The target is the killer suppression protein HigA from Tannerella.

Target sequence: MHLFFANSQLEKLCTSHERAVKKYGARCADILFYRLMQMEEAKDLVELSQQAGRFHSLAGNRKGQWACSLLGGLRLIFVPGAHGEMVLKEITAPYLTITEITDYHH

Starting antibody Fv, numbered sequentially along each chain: VH: EVQLVQSGAEVKKPGASVKVSCKASGYNFTRSIMHWVRQAPGQGLEWIGGIMPFIGRIVYRRKFQGRVTMTADTSTSTVYMELSSLRSEDTAVYYCARHGTRPGQIVWGQGTLVTVSS VL: DVQVTQSPSSLSASVGDRVTITCRSSDSIDPEREYYFLSWYLHKPGKAPQLLIYEVSKRASGVPDRFSGSGSGTDFTLTISSLQPEDFATYYCMQSDVVTLTFGQGTKVEIK

Folding the sequences together gives this model.
Amino acid sequence: MHLFFANSQLEKLCTSHERAVKKYGARCADILFYRLMQMEEAKDLVELSQQAGRFHSLAGNRKGQWACSLLGGLRLIFVPGAHGEMVLKEITAPYLTITEITDYHH
Amino acid sequence: EVQLVQSGAEVKKPGASVKVSCKASGYNFTRSIMHWVRQAPGQGLEWIGGIMPFIGRIVYRRKFQGRVTMTADTSTSTVYMELSSLRSEDTAVYYCARHGTRPGQIVWGQGTLVTVSS
Amino acid sequence: DVQVTQSPSSLSASVGDRVTITCRSSDSIDPEREYYFLSWYLHKPGKAPQLLIYEVSKRASGVPDRFSGSGSGTDFTLTISSLQPEDFATYYCMQSDVVTLTFGQGTKVEIK
């Protein structure tokens, strides 16, 4: 799938290993870039959800968002499609938008 | 669909260097991991190092650090491995291997025989 | 550095035998991390290595169901339930993380 980024900070973190290392450390940066590779190689969210990394849809106030695990409690949050355009076709969308890297509980 | 084509066999003298190439096709070269692995006669498989071409992330096995250099040319989708200060123990078949993220997929090049003899 | 040790180094068996090869990693493979993996490969002279098992227990596409993998933590097993003539080869376990690979020293399976 093709990747978009919600803002320039996320784009810089997800396209520069050095920047990701400075913010999250070397190990977490390696995992981040592996998750991005998984997302690009997978043809759809069905394939992606079957891979290692706990790729799954979110519920409640985050309904329509997806997550996968990084190091520890850190999560990569994304939505199907280009930002604001293709949300209703999430399972077949050829695009994903990275929206957040966050450490959340529950 | 994924193909890795390596450069041809080489014969080197001790103390020389060798540079092996691996040309990739059939996948996104920049967003993948390329590994180099060798097998000496009568020995097992030995990982040399890996490279992520897009971000310039390179990891060498500690044994080879200081003698190995991996580079990538994204315009030609080619990864290079150069091994310097060659010894007879470096005689081996050298493989590139692309580590995909689909379940359990590694694709291997055909191998390059490097012979180090006096 | 991660070390991976296989046992035995070689074995002789007859067609139809059950074969078991073990692999021990110096680092614990933690399934909750989902970035350490253990795989098994078959290697024949003059050919590239062939993936048999990935993620400890999952068979690669086209691999016969006589091959199975199991284990957790540091200890892992490849089992061939009924050895066939084409299974004469050297077998490797491999531990990977997202950027590194570590092979065991190999187990040569010879047909008696």

All structures and outcomes here are computed predictions, and no binding has been measured.

## Variant 1

Problem: What does heavy Asn28Leu/Arg102His do to the starting design?

Solution: Predicted affinity is about the same, so the starting design remains the parent, the best so far. In CDR-H3, Arg102 forms a salt bridge with target Glu47 and a hydrogen bond to the target Glu41 backbone. Histidine gives up both and only grazes target Tyr34. Position 28, in CDR-H1, has no stable contact before or after. The contacts do not explain why the losses cost so little.

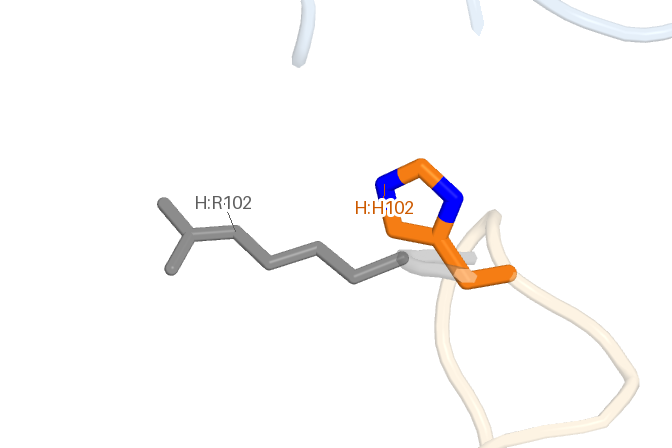
Heavy Arg102His, with the old binder overlaid on the new pose, the old side chain gray and the new orange; target residues, blue elsewhere, are too distant to draw. The close-ups each come from a single predicted structure, whose polar contacts are dashed; only those that persist from model to model count as bonds in the text.

## Variant 2

Problem: How does heavy Arg31Lys, in CDR-H1, compare with the parent?

Solution: The two are about level by the score, and the parent stays. Lysine preserves the positive charge and the salt bridge with target Glu40. It adds packing against target Met37 and Glu41, without evident benefit.

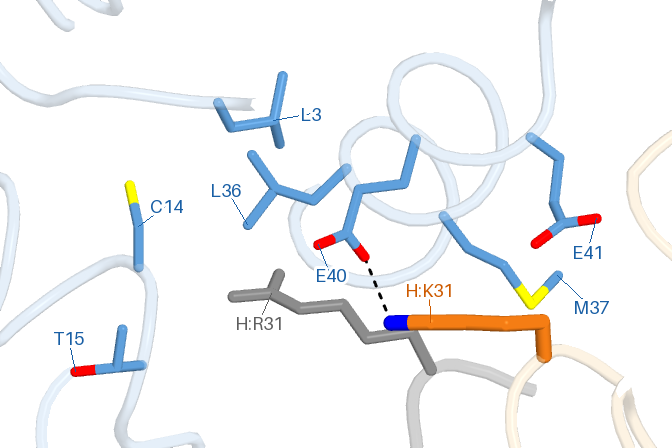
Heavy Arg31Lys beside target Met37, Glu40 and Glu41.

## Variant 3

Problem: What follows from light Val98Met in CDR-L3?

Solution: The change is expected to have little effect on affinity and is not kept. Valine lies against target Asp30 and Tyr34, the longer methionine against Ile31 and Tyr34. CDR-H3 gains contacts with target Tyr34 but loses a salt bridge and a hydrogen bond to target Glu41, so the effects may cancel.

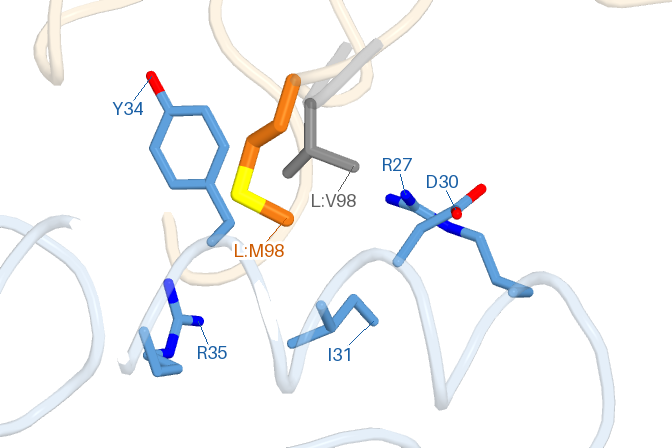
Light Val98Met near target Asp30, Ile31 and Tyr34.

## Variant 4

Problem: How does heavy Ile55Gln fare in CDR-H2?

Solution: Predicted affinity hardly moves, and the parent stands. Both side chains rest on target Phe33, while packing against target His17 gives way to a hydrogen bond between the two backbones. This appears to be an even trade.

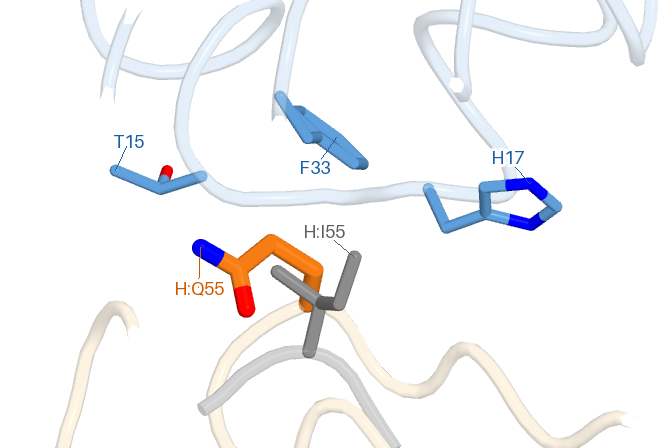
Heavy Ile55Gln with target Thr15, His17 and Phe33.

## Variant 5

Problem: What is the effect of heavy Arg31Phe in CDR-H1?

Solution: It is predicted to stabilize the complex, and this variant becomes the parent. The salt bridge with target Glu40 disappears, but the ring packs against target Met37, Glu40 and Glu41. In CDR-H2, Met52 now reaches target Tyr34, and Phe54 reaches target Leu36 and Met37. Among the losses is the salt bridge from heavy Arg98 to target Glu41.

Lysine touches the same target residues without a gain, so the advantage plausibly comes from the broad nonpolar ring and the repacking around it.

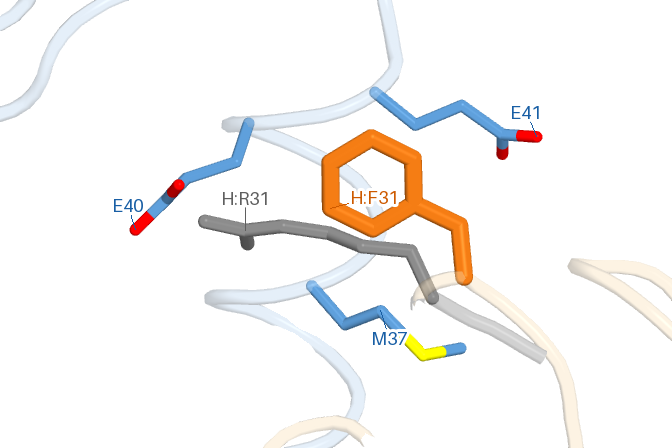
Heavy Arg31Phe by target Met37, Glu40 and Glu41, with the old binder overlaid on the new pose.

## Variant 6

Problem: What happens with heavy Arg57Ser/light Val98Trp?

Solution: Predicted affinity is far lower, and both changes are dropped. In CDR-H2, Arg57 packs against target His17 and pairs with target Asp30, whereas serine merely brushes His17. Tryptophan at light 98 keeps target Tyr34 but exchanges Asp30 and Ile31 for Phe33 and Met37, and the antibody shifts on the target. The lost salt bridge, the added bulk or both could be responsible.

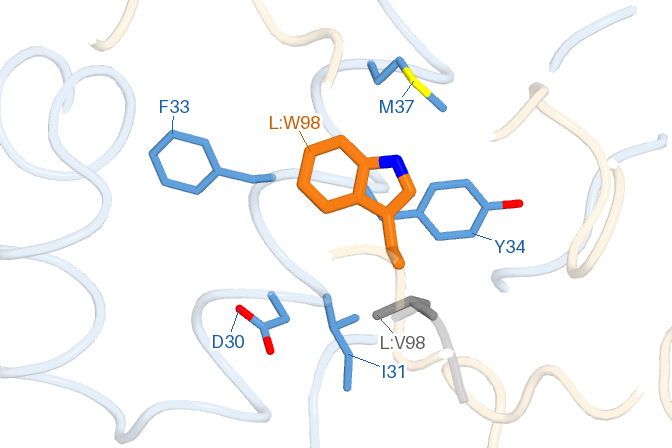
Light Val98Trp among target Asp30, Ile31, Phe33, Tyr34 and Met37.

## Variant 7

Problem: Where does light Asp27Phe, in CDR-L1, rank?

Solution: It roughly ties with the parent by the score and is set aside. Aspartate forms a salt bridge with target Arg27, while phenylalanine finds no lasting partner. Light Glu32 also loses its bridge to target Arg54, suggesting that neither pairing contributes much.

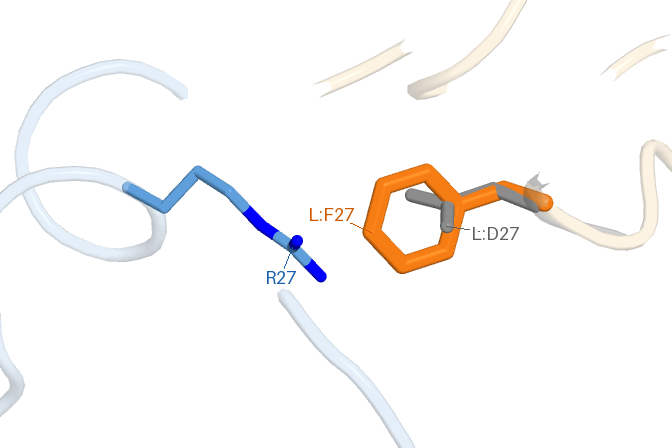
Light Asp27Phe and target Arg27.

## Variant 8

Problem: How does the complex respond to heavy Phe31Ile/light Val98Tyr?

Solution: The pair is predicted to destabilize it, so the parent is retained. Isoleucine at heavy 31 holds target Met37 and Glu40 but loses Glu41. Tyrosine at light 98 keeps target Tyr34 and leaves Asp30 and Ile31 for Met37, and the binding pose moves. The resemblance to tryptophan suggests that large rings fit poorly at light 98, though neither variant isolates that change.

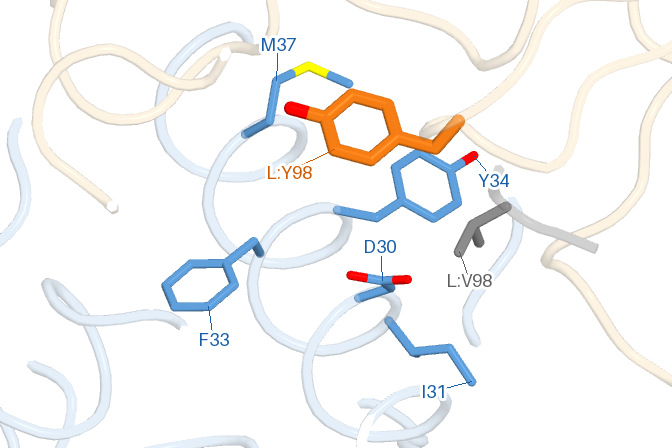
Light Val98Tyr with target Asp30, Ile31, Tyr34 and Met37.

## Variant 9

Problem: What does light Tyr35Asn do in CDR-L1?

Solution: Expected affinity is much the same, and tyrosine stays. Asparagine still touches target Ile31 and replaces packing against target Leu71 with hydrogen bonds to target Arg35 and the Leu70 backbone. These polar contacts may compensate for the missing ring.

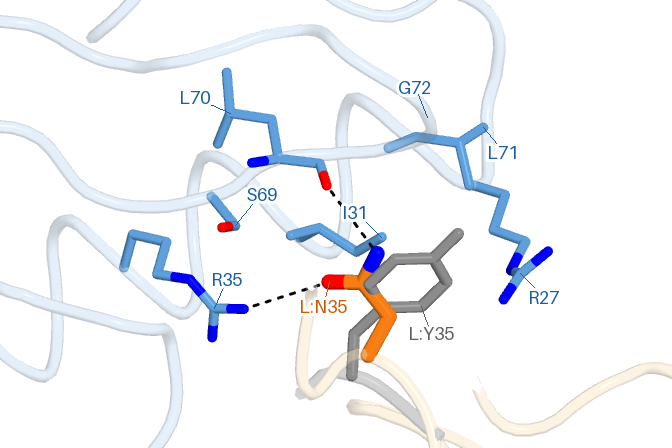
Light Tyr35Asn near target Ile31, Arg35, Leu70 and Leu71.

## Variant 10

Problem: What comes of heavy Ser32Asn/Arg57Lys?

Solution: The variant is far inferior by the score and is discarded. In the parent, Ser32 of CDR-H1 only skims target Met37, while heavy Arg57 engages target His17 and Asp30. The variant cannot be placed reliably on the target, so its contacts are unknown. Both variants that replace Arg57 fare badly, hinting that its flat guanidinium group matters beyond its charge, but each carries a second change.

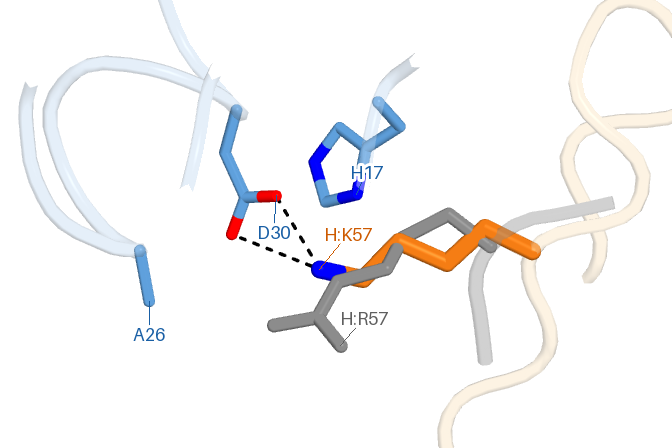
Heavy Arg57Lys with target His17, Ala26 and Asp30.

## Variant 11

Problem: How does light Val98Ile/Val99Leu perform in CDR-L3?

Solution: It is expected to enhance affinity, and both changes pass into the new parent. Isoleucine keeps valine's contacts with target Asp30, Ile31 and Tyr34, while leucine at light 99 largely withdraws from Asp30. The heavy chain adjusts: Asn28 gains a hydrogen bond to target Glu40 and Ile33 regains target Met37, although some other packing is lost. A slightly larger branched side chain may fill the site at light 98 better, but the credit belongs to the pair.

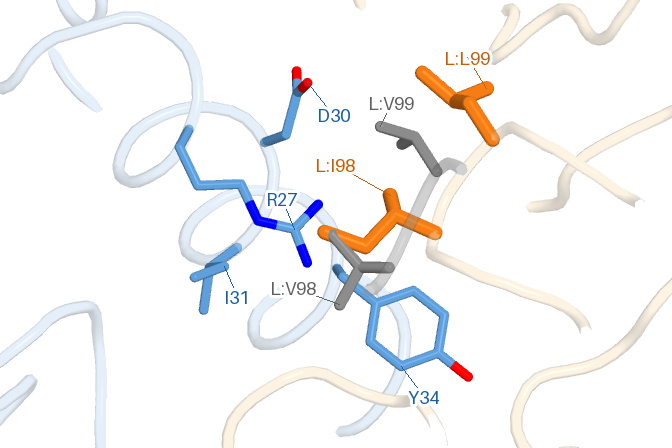
Light Val98Ile/Val99Leu beside target Arg27, Asp30, Ile31 and Tyr34.

## Variant 12

Problem: What is the result of light Ile98Asp?

Solution: This change is expected to reduce affinity sharply and is rejected. Isoleucine sits against target Asp30, Ile31 and Tyr34, whereas with aspartate no dependable arrangement of the complex emerges. A likely reason is that the carboxylate removes nonpolar packing and brings a negative charge next to target Asp30.

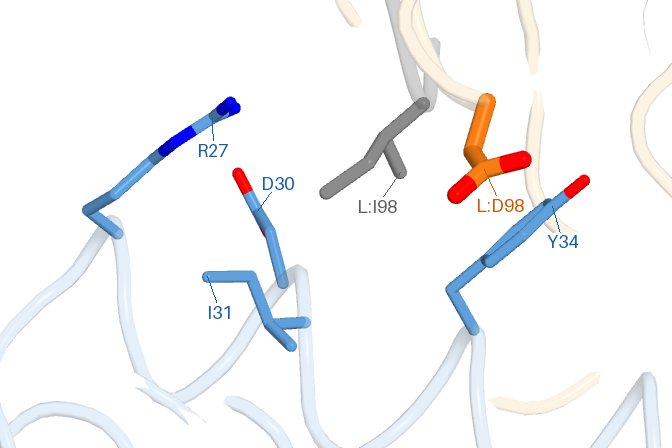
Light Ile98Asp overlaid on the parent's pose, with target Arg27, Asp30, Ile31 and Tyr34.

## Variant 13

Problem: How does heavy Ile55Trp, in CDR-H2, compare with the parent?

Solution: Predicted affinity is higher, making this the new parent. Isoleucine touches target Thr15, His17 and Phe33. Tryptophan gives up His17, keeps the others, extends to target Leu36 and Met37, and forms a hydrogen bond to the target Cys14 backbone. Heavy Phe31 also gains target Leu3 and Leu36. The indole probably suits this site because it combines a hydrogen bond donor with a nonpolar face wider than isoleucine or glutamine can offer.

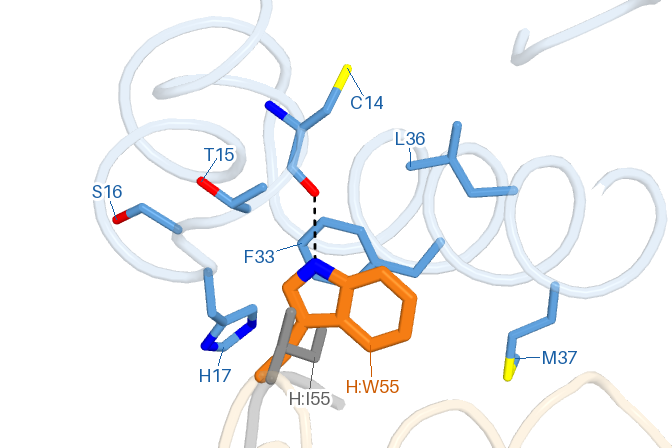
Heavy Ile55Trp among target Cys14, Thr15, Phe33, Leu36 and Met37.

## Variant 14

Problem: What follows from light Asp97Lys in CDR-L3?

Solution: The complex is predicted to be about as stable as before, and the parent is unchanged. Reversing the charge removes a salt bridge with target Arg27, and lysine makes no persistent contact. Light Tyr35 also loses touch with that arginine, which again seems a minor partner.

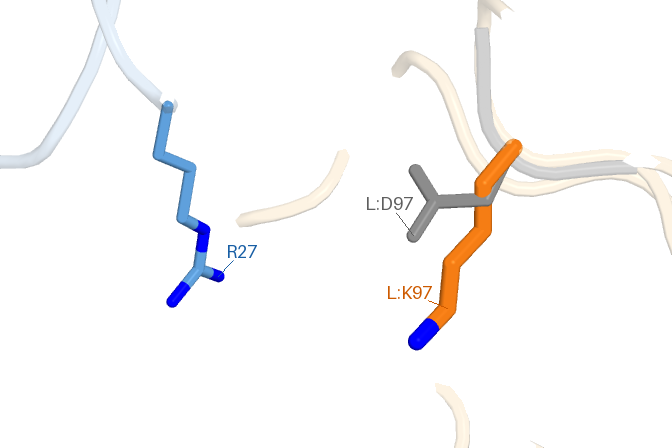
Light Asp97Lys and target Arg27.

## Variant 15

Problem: How does light Glu34Phe fare in CDR-L1?

Solution: By the score it is about equal to the parent, and it is not adopted. Glutamate contacts target Gly53 and uses its backbone to hydrogen bond with target Arg35, while phenylalanine scarcely reaches target Ala52. Neighbouring light Tyr35 trades target Arg27 for Tyr34, Gln38 and Ala52, which may offset the loss.

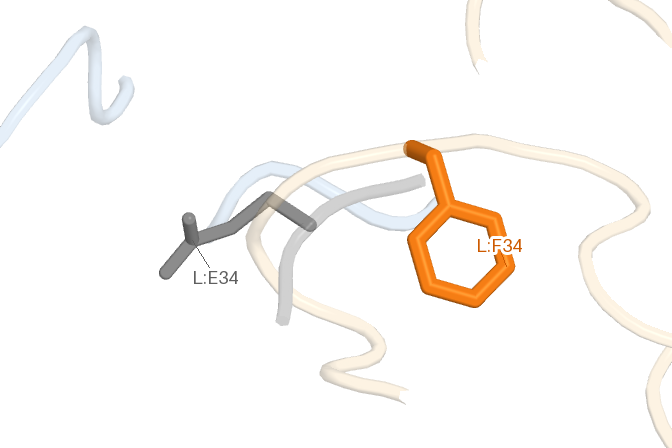
Light Glu34Phe, with the old binder overlaid on the new pose and no target residue near enough to draw.

## Variant 16

Problem: What is the effect of heavy Arg102Lys in CDR-H3?

Solution: Predicted affinity is essentially unchanged, so arginine stays. Lysine retains the salt bridge with target Glu47 and the packing against target Glu41 and Glu47. Only the hydrogen bond to the Glu41 backbone goes, and it appears dispensable.

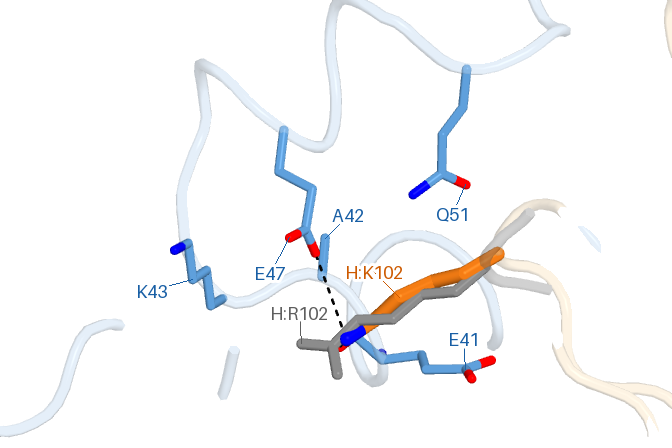
Heavy Arg102Lys near target Glu41, Ala42 and Glu47.

## The final design and what the target favors

The best design is variant 13, carrying heavy Arg31Phe/Ile55Trp and light Val98Ile/Val99Leu. It is far superior to the start by the score, and its interface is predicted with confidence.

Final sequence: VH: EVQLVQSGAEVKKPGASVKVSCKASGYNFTFSIMHWVRQAPGQGLEWIGGIMPFWGRIVYRRKFQGRVTMTADTSTSTVYMELSSLRSEDTAVYYCARHGTRPGQIVWGQGTLVTVSS VL: DVQVTQSPSSLSASVGDRVTITCRSSDSIDPEREYYFLSWYLHKPGKAPQLLIYEVSKRASGVPDRFSGSGSGTDFTLTISSLQPEDFATYYCMQSDILTLTFGQGTKVEIK

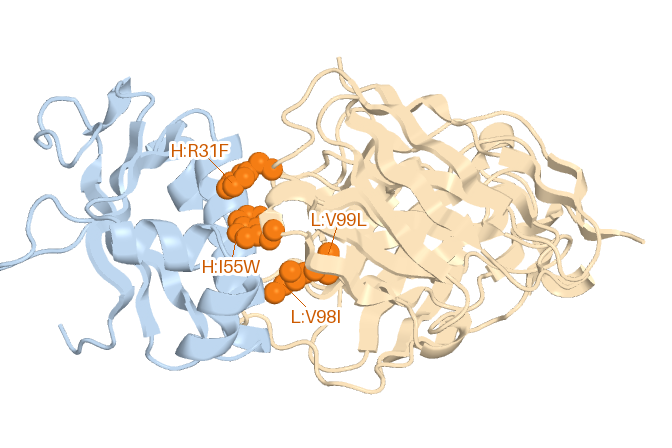
The whole final complex, with the target pale blue, the binder pale orange and side chains that differ from the start as orange spheres.

The predictions favor nonpolar packing along the target's helical surface from Asp30 to Glu41. Aromatic side chains do best at heavy 31 and 55, where phenylalanine and tryptophan share target Leu36 and Met37. Light 98, facing target Ile31 and Tyr34, suits a medium-sized nonpolar residue, with isoleucine favored when paired with leucine at light 99.

Around this patch, the predictions support keeping heavy Arg57 opposite target Asp30, although it is never changed alone. Heavy Arg98 and Thr101 engage target Glu41 in the model, but their importance is untested. Heavy 102 and light 27, 34, 35 and 97 tolerate the replacements tried, so a modelled salt bridge is not necessarily an important one. The predictions argue against aspartate at light 98 and, less certainly, against large rings there or the loss of heavy Arg57.